Interviewer: What surface of the target does this binder cover?

Designer: It covers part of a beta sheet, the end of a neighbouring helix and the loop between them, on the SUI1 domain of translation machinery-associated protein 22 from Coccidioides immitis. The patch mixes small residues with several lysines and an arginine.

Interviewer: The target sequence is: VQIKRVERNKRKHVTVIAGLEAHGLDNKKVAKELGKKFATGSSVTKNPAGGEEITVQGDVCEDVLEWLVEVH

The starting design, a helical minibinder of 83 residues, is: SPAEEAENRRIVRAVRKNTGDFEDRIRDDFRKGKVSRKDFDRLLGALARVRRALKHLPLRYAGKILEMHMGAWEAFEAIYDAN

Backbone model:
Amino acid sequence: VQIKRVERNKRKHVTVIAGLEAHGLDNKKVAKELGKKFATGSSVTKNPAGGEEITVQGDVCEDVLEWLVEVH
Amino acid sequence: SPAEEAENRRIVRAVRKNTGDFEDRIRDDFRKGKVSRKDFDRLLGALARVRRALKHLPLRYAGKILEMHMGAWEAFEAIYDAN
Repeated sequence: VQIKRVERNKRKHVTVIAGLEAHGLDNKKVAKELGKKFATGSSVTKNPAGGEEITVQGDVCEDVLEWLVEVH
Repeated sequence: SPAEEAENRRIVRAVRKNTGDFEDRIRDDFRKGKVSRKDFDRLLGALARVRRALKHLPLRYAGKILEMHMGAWEAFEAIYDAN
């Protein structure tokens, strides 16, 4: 599982989560859980290689990691 | 319940802030030519609906308001992926 912080605009970050499929997790379901947990935007997006990833509004990389460990 | 009300208040507060940050990003991307006029109007319309819901709906609708915000985010990120 890879979790990275990406700056899309000046001080406006997104947190990108990849690799959940390899651990048997459903990206759509996890994206919804993350949006609810952090009360923010969260959606499944496609990467250029054709895989899926989750893009979460905000700089919550460490918080997402902690949440994944506790819940999944 | 008190716990449910606290969670709903947390959600509303976060959505209010995050909608502002999201609008700032959309406007910045439009200024930079990364978002078409059509998409800009669509996304701002969606955020205006979120803001109206924040102002007028009872607290028990916090989850629905969050879903509206998440829908707008999904639409925006689909445009961003295309760029």

How is each mutant judged?

Designer: It is compared with the parent, the best design up to that point. Every structure and every verdict on binding here comes from computation, and none from experiment.

Interviewer: Should I expect H69D to boost binding?

Designer: No, expect a steep decline. His69, on the binder's third helix, rests against the target's Thr40 and hydrogen bonds to its Gln57. With Asp69, no reliable bound arrangement is predicted. Aspartate is shorter and negatively charged, so it probably fits poorly where the ring sits. The starting design remains the parent.

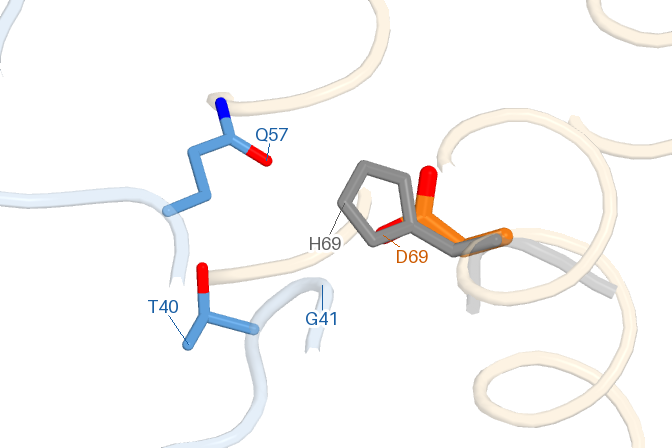
H69D near the target's Thr40, Gly41 and Gln57, with the old side chain in gray, the new one in orange and target residues in blue. The close-ups each come from a single predicted structure, whose polar contacts are dashed; only those that persist from model to model count as bonds in the text.

Interviewer: Is Y80E an upgrade?

Designer: No, it is predicted to be a large downgrade, and Tyr80 stays. This tyrosine, near the end of the binder's third helix, lies against the target's Arg8. Glutamate might seem a natural partner for arginine, yet the mutant cannot be placed on the target with confidence. The position may need nonpolar bulk more than an opposite charge.

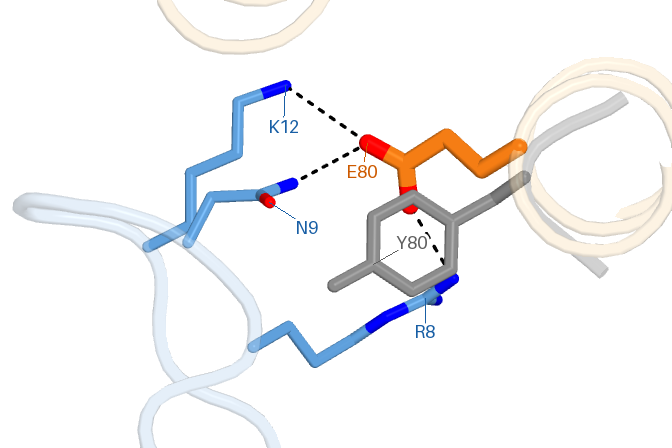
Y80E with the target's Arg8, Asn9 and Lys12, the old binder superimposed on the new pose.

Interviewer: Identify the impact of R25M on binding strength.

Designer: Predicted binding strength increases. Arg25, on the binder's first helix, touches the target's Arg8 and Asn9, bringing positive charges close together. Met25 lies against the target's Arg8 and Lys12, and likely helps by keeping a long side chain there without the repulsion. The binder's Asp28 and Asp29 lose their hydrogen bonds to the target's Asn9, while the backbone of its Asp24 gains one. This mutant becomes the parent.

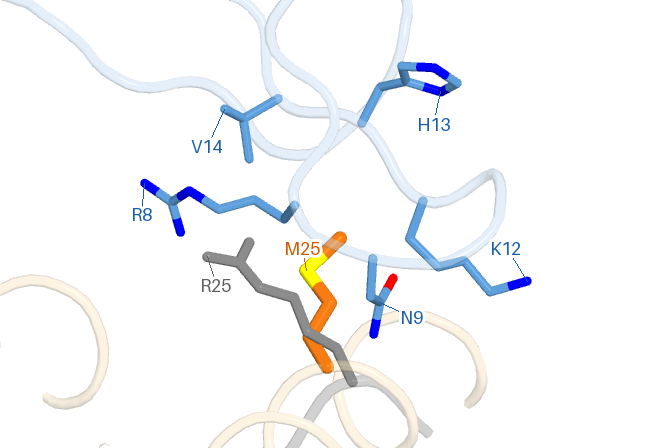
R25M among the target's Arg8, Asn9, Lys12 and Val14.

Interviewer: Should I expect E77M to boost binding?

Designer: Yes, a boost is predicted. Glu77, on the binder's third helix, forms a salt bridge with the target's Arg8 and sits on its strand residues Thr45 and Thr55. Met77 gives up the bridge but keeps the threonine contacts, and the binder's Met25 now reaches the target's Val14. The threonine methyl groups plausibly favor a nonpolar neighbour enough to outweigh the lost charge pair. Met77 is carried forward.

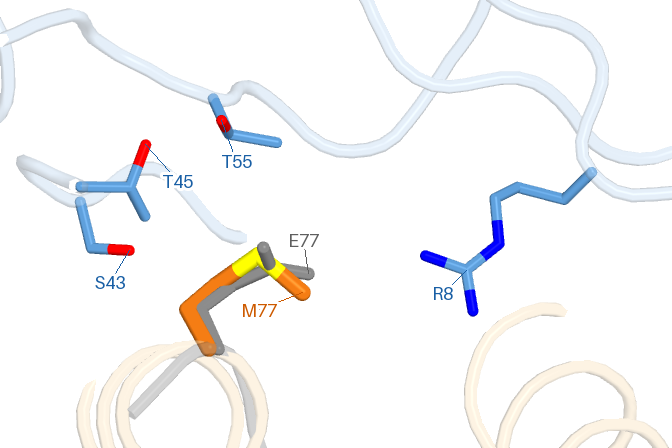
E77M beside the target's Arg8, Ser43, Thr45 and Thr55.

Interviewer: Is D81Q an upgrade?

Designer: No, more of a sidegrade in the prediction. At the end of the binder's third helix, aspartate and glutamine both touch the target's Thr45 and Lys46 and hydrogen bond to that lysine's backbone. This suggests that the negative charge is dispensable here. The parent keeps Asp81.

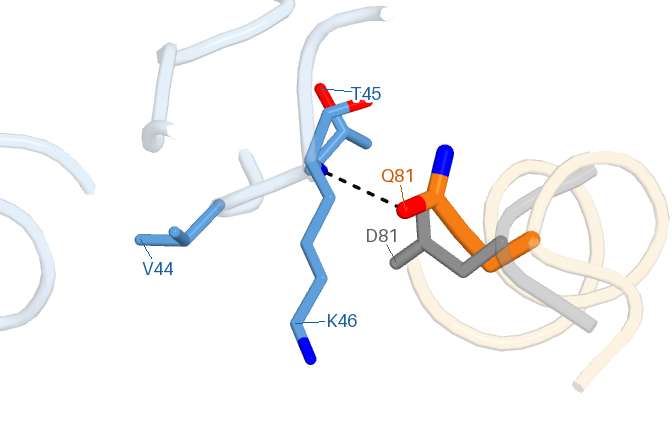
D81Q next to the target's Val44, Thr45 and Lys46.

Interviewer: What is the impact of Y80L on binding strength?

Designer: Computed binding strength increases. In this parent, Tyr80 only grazes the target's Arg8, and Leu80 does the same, so the contacts don't explain the gain. Leucine favors helices and is nonpolar, which might be why it suits a position where glutamate fares badly. Leu80 joins the parent.

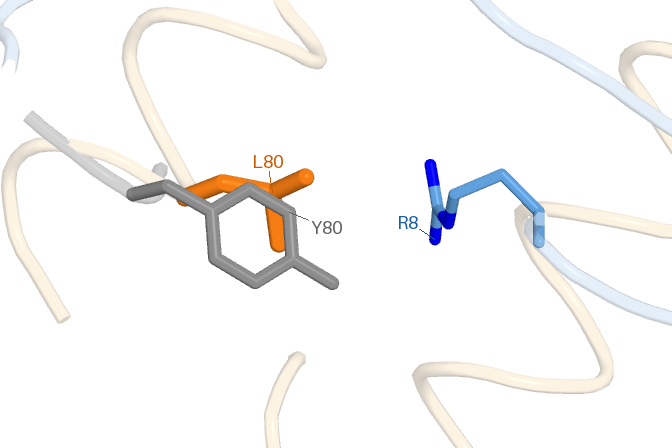
Y80L and the target's Arg8.

Interviewer: Should I expect a boost from W73Q?

Designer: No, expect a sharp decline. Trp73, on the binder's third helix, spreads across the target's Val14, Gly41, Ser42 and Gln57 and hydrogen bonds to the backbone of its Thr55. With Gln73, the prediction yields no trustworthy complex. Glutamine can also donate a hydrogen bond, but presumably cannot replace the broad ring lying over these mostly small residues. Trp73 stays.

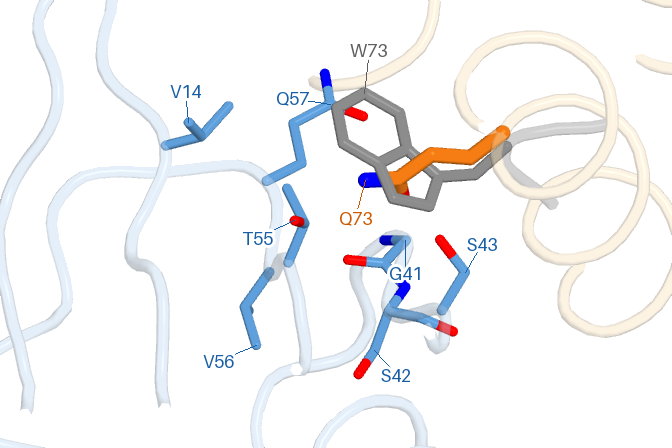
W73Q facing the target's Val14, Gly41, Ser42, Thr55 and Gln57.

Interviewer: Is N18D an upgrade?

Designer: No, a slight predicted downgrade. Asn18, on the binder's first helix, hydrogen bonds to the target's Thr40 and Ala39 backbone, while its own backbone bonds to the target's Gln57. Asp18 loses the Ala39 bond, having no amide hydrogen to donate, and brings a negative charge to that loop. Contacts also shift elsewhere, with the binder's Lys34 approaching the like-charged target Arg8, so the cause is uncertain. The parent keeps Asn18.

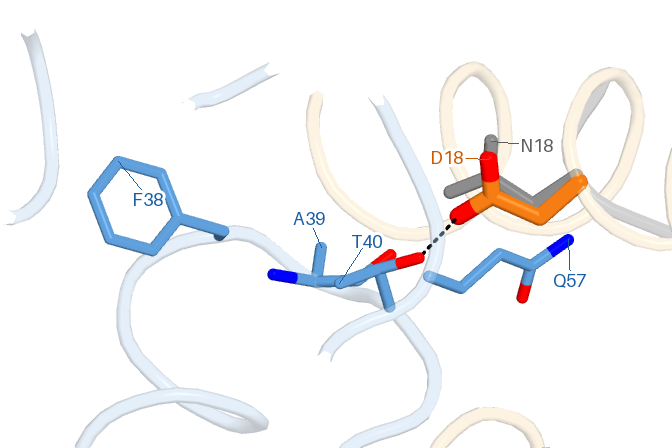
N18D with the target's Phe38, Ala39, Thr40 and Gln57.

Interviewer: Identify the impact of F22S on binding strength.

Designer: Modelled binding strength increases slightly. Phe22, on the binder's first helix, hardly reaches the target's Gln57, whereas Ser22 hydrogen bonds to it. A small hydroxyl seems a better match for that amide than a bulky ring. The binder's Asp81 adds a backbone bond to the target's Lys46, but its Arg10, Met25 and His69 lose contacts with the target's Lys37, Val14 and Thr40 respectively, which may limit the gain. This mutant is the new parent.

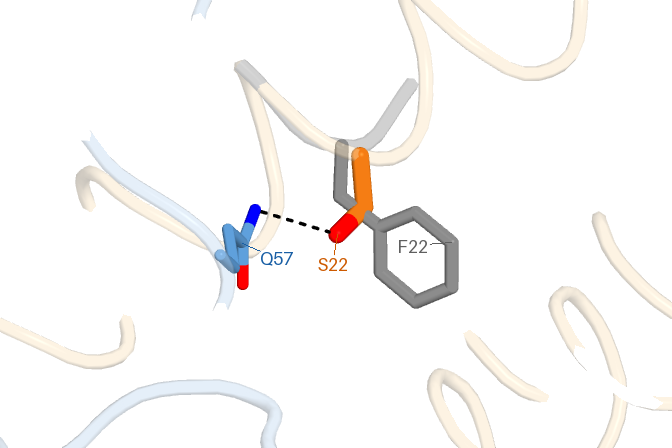
F22S beside the target's Gln57.

Interviewer: Should I expect D29E to boost binding?

Designer: No, expect little change. In this parent, Asp29 on the first helix forms a salt bridge with the target's Arg8, and Glu29 preserves it. Either acid apparently reaches the flexible arginine, so extra length adds little. Asp29 stays.

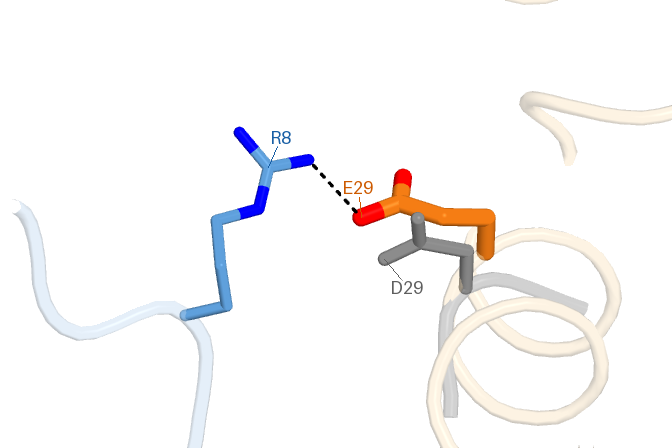
D29E and the target's Arg8.

Interviewer: Is N18I an upgrade?

Designer: No, a predicted sidegrade. The binder's Ile18 gives up the hydrogen bonds to the target's Ala39 and Thr40, but nestles against Thr40 and Gln57 and keeps the backbone bond to Gln57. Nonpolar contact may make up for the lost polar bonds. The parent is unchanged.

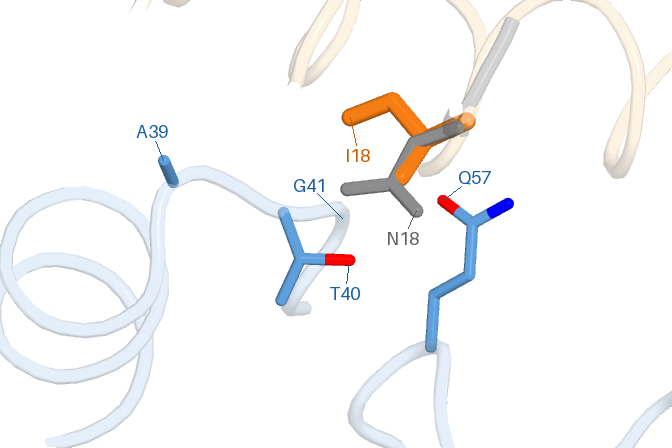
N18I near the target's Ala39, Thr40, Gly41 and Gln57.

Interviewer: How does N18R affect binding strength?

Designer: Predicted binding strength is essentially unaffected. The binder's Arg18 loses the bond to the target's Ala39, while touching and hydrogen bonding to its Thr40 and Gln57. Aspartate, isoleucine and arginine all lack the Ala39 bond, yet only aspartate falls behind, which points toward its negative charge as the problem. Asn18 is retained.

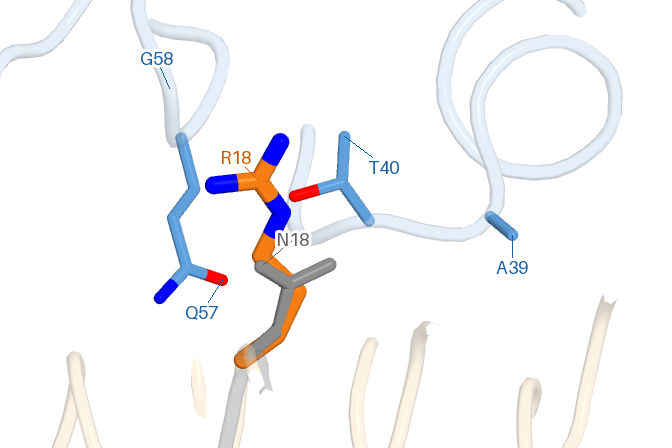
N18R with the target's Ala39, Thr40, Gln57 and Gly58.

Interviewer: Should I expect L66Y to boost binding?

Designer: No, expect a large decline. Leu66, on the binder's third helix, touches the target's Ala39. Tyr66 reaches further, contacting the target's Gly35, Lys36, Ala39 and Thr40 and hydrogen bonding to the Gly35 backbone. Along the same binder helix, however, Met70 loses the target's Gly35, Glu74 loses its Ser43, and Trp73 loses the bond to its Thr55 backbone. The larger ring probably nudges the helix out of position, costing more than it gains locally. Leu66 stays.

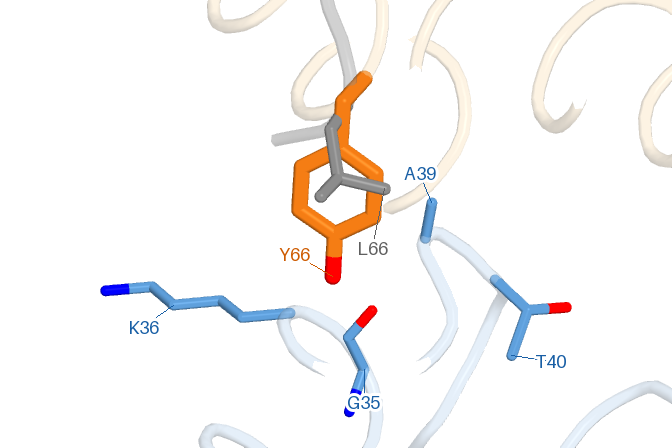
L66Y beside the target's Gly35, Lys36, Ala39 and Thr40.

Interviewer: Is N18D an upgrade on the parent that carries Ser22?

Designer: No, here it is a clear predicted downgrade. The binder's Asp18 again keeps the bonds to the target's Thr40 and Gln57 and loses the one to Ala39. An acid near that backbone carbonyl may be unfavorable, though the contacts don't show why the cost is greater in this parent. The mutation is set aside.

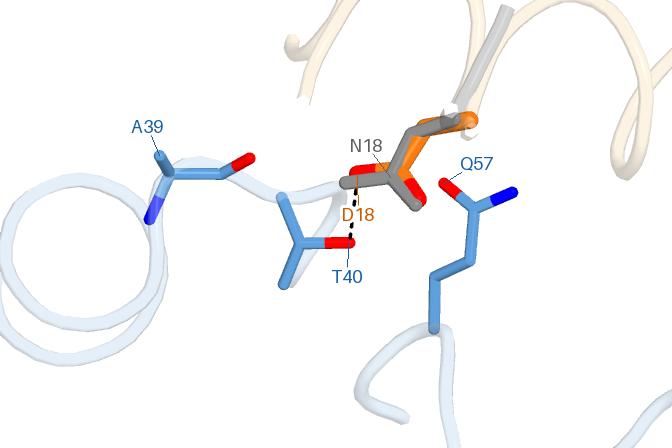
N18D near the target's Ala39, Thr40 and Gln57.

Interviewer: Which design ranks best overall?

Designer: The one combining R25M, E77M, Y80L and F22S. It is predicted to bind far better than the starting design, with a confidently modelled interface. Its sequence is: SPAEEAENRRIVRAVRKNTGDSEDMIRDDFRKGKVSRKDFDRLLGALARVRRALKHLPLRYAGKILEMHMGAWEAFMAILDAN

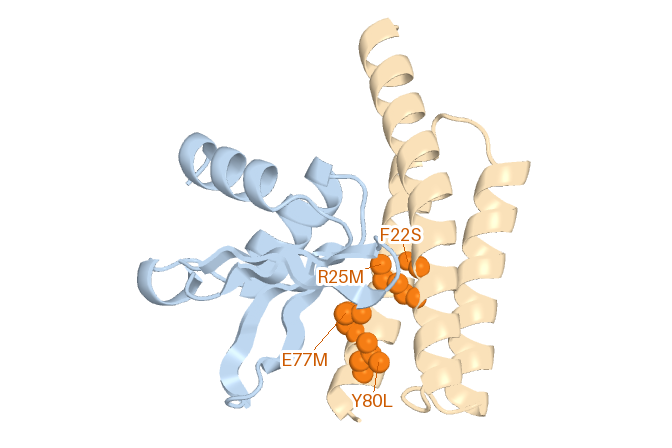
The whole final complex, with the target in pale blue, the binder in pale orange and the side chains changed by F22S, R25M, E77M and Y80L as orange spheres.

Interviewer: What does this target want from a binder?

Designer: On the binder's third helix, the predictions favor the broad ring of Trp73 over the target's sheet and loop, methionine at 77 against its threonines, and leucine at 66 and 80. His69 is worth keeping over aspartate, although it makes no clear contact in the best design. Position 81 accepts aspartate or glutamine for bonding to the target's Lys46 backbone.

On the first helix, they favor uncharged methionine at 25 between the target's Arg8 and Lys12 and, slightly, serine at 22 for its Gln57. The binder's Asp21 and Asp24 pair with that lysine, and either acid at 29 pairs with that arginine. Position 18 tolerates asparagine, isoleucine or arginine.

They disfavor arginine at binder position 25, tyrosine at 66, glutamine at 73, and the acids tried at 18, 69 and 80. Despite the target's many positive side chains, the predictions reward well-fitted, uncharged residues more than added negative charge.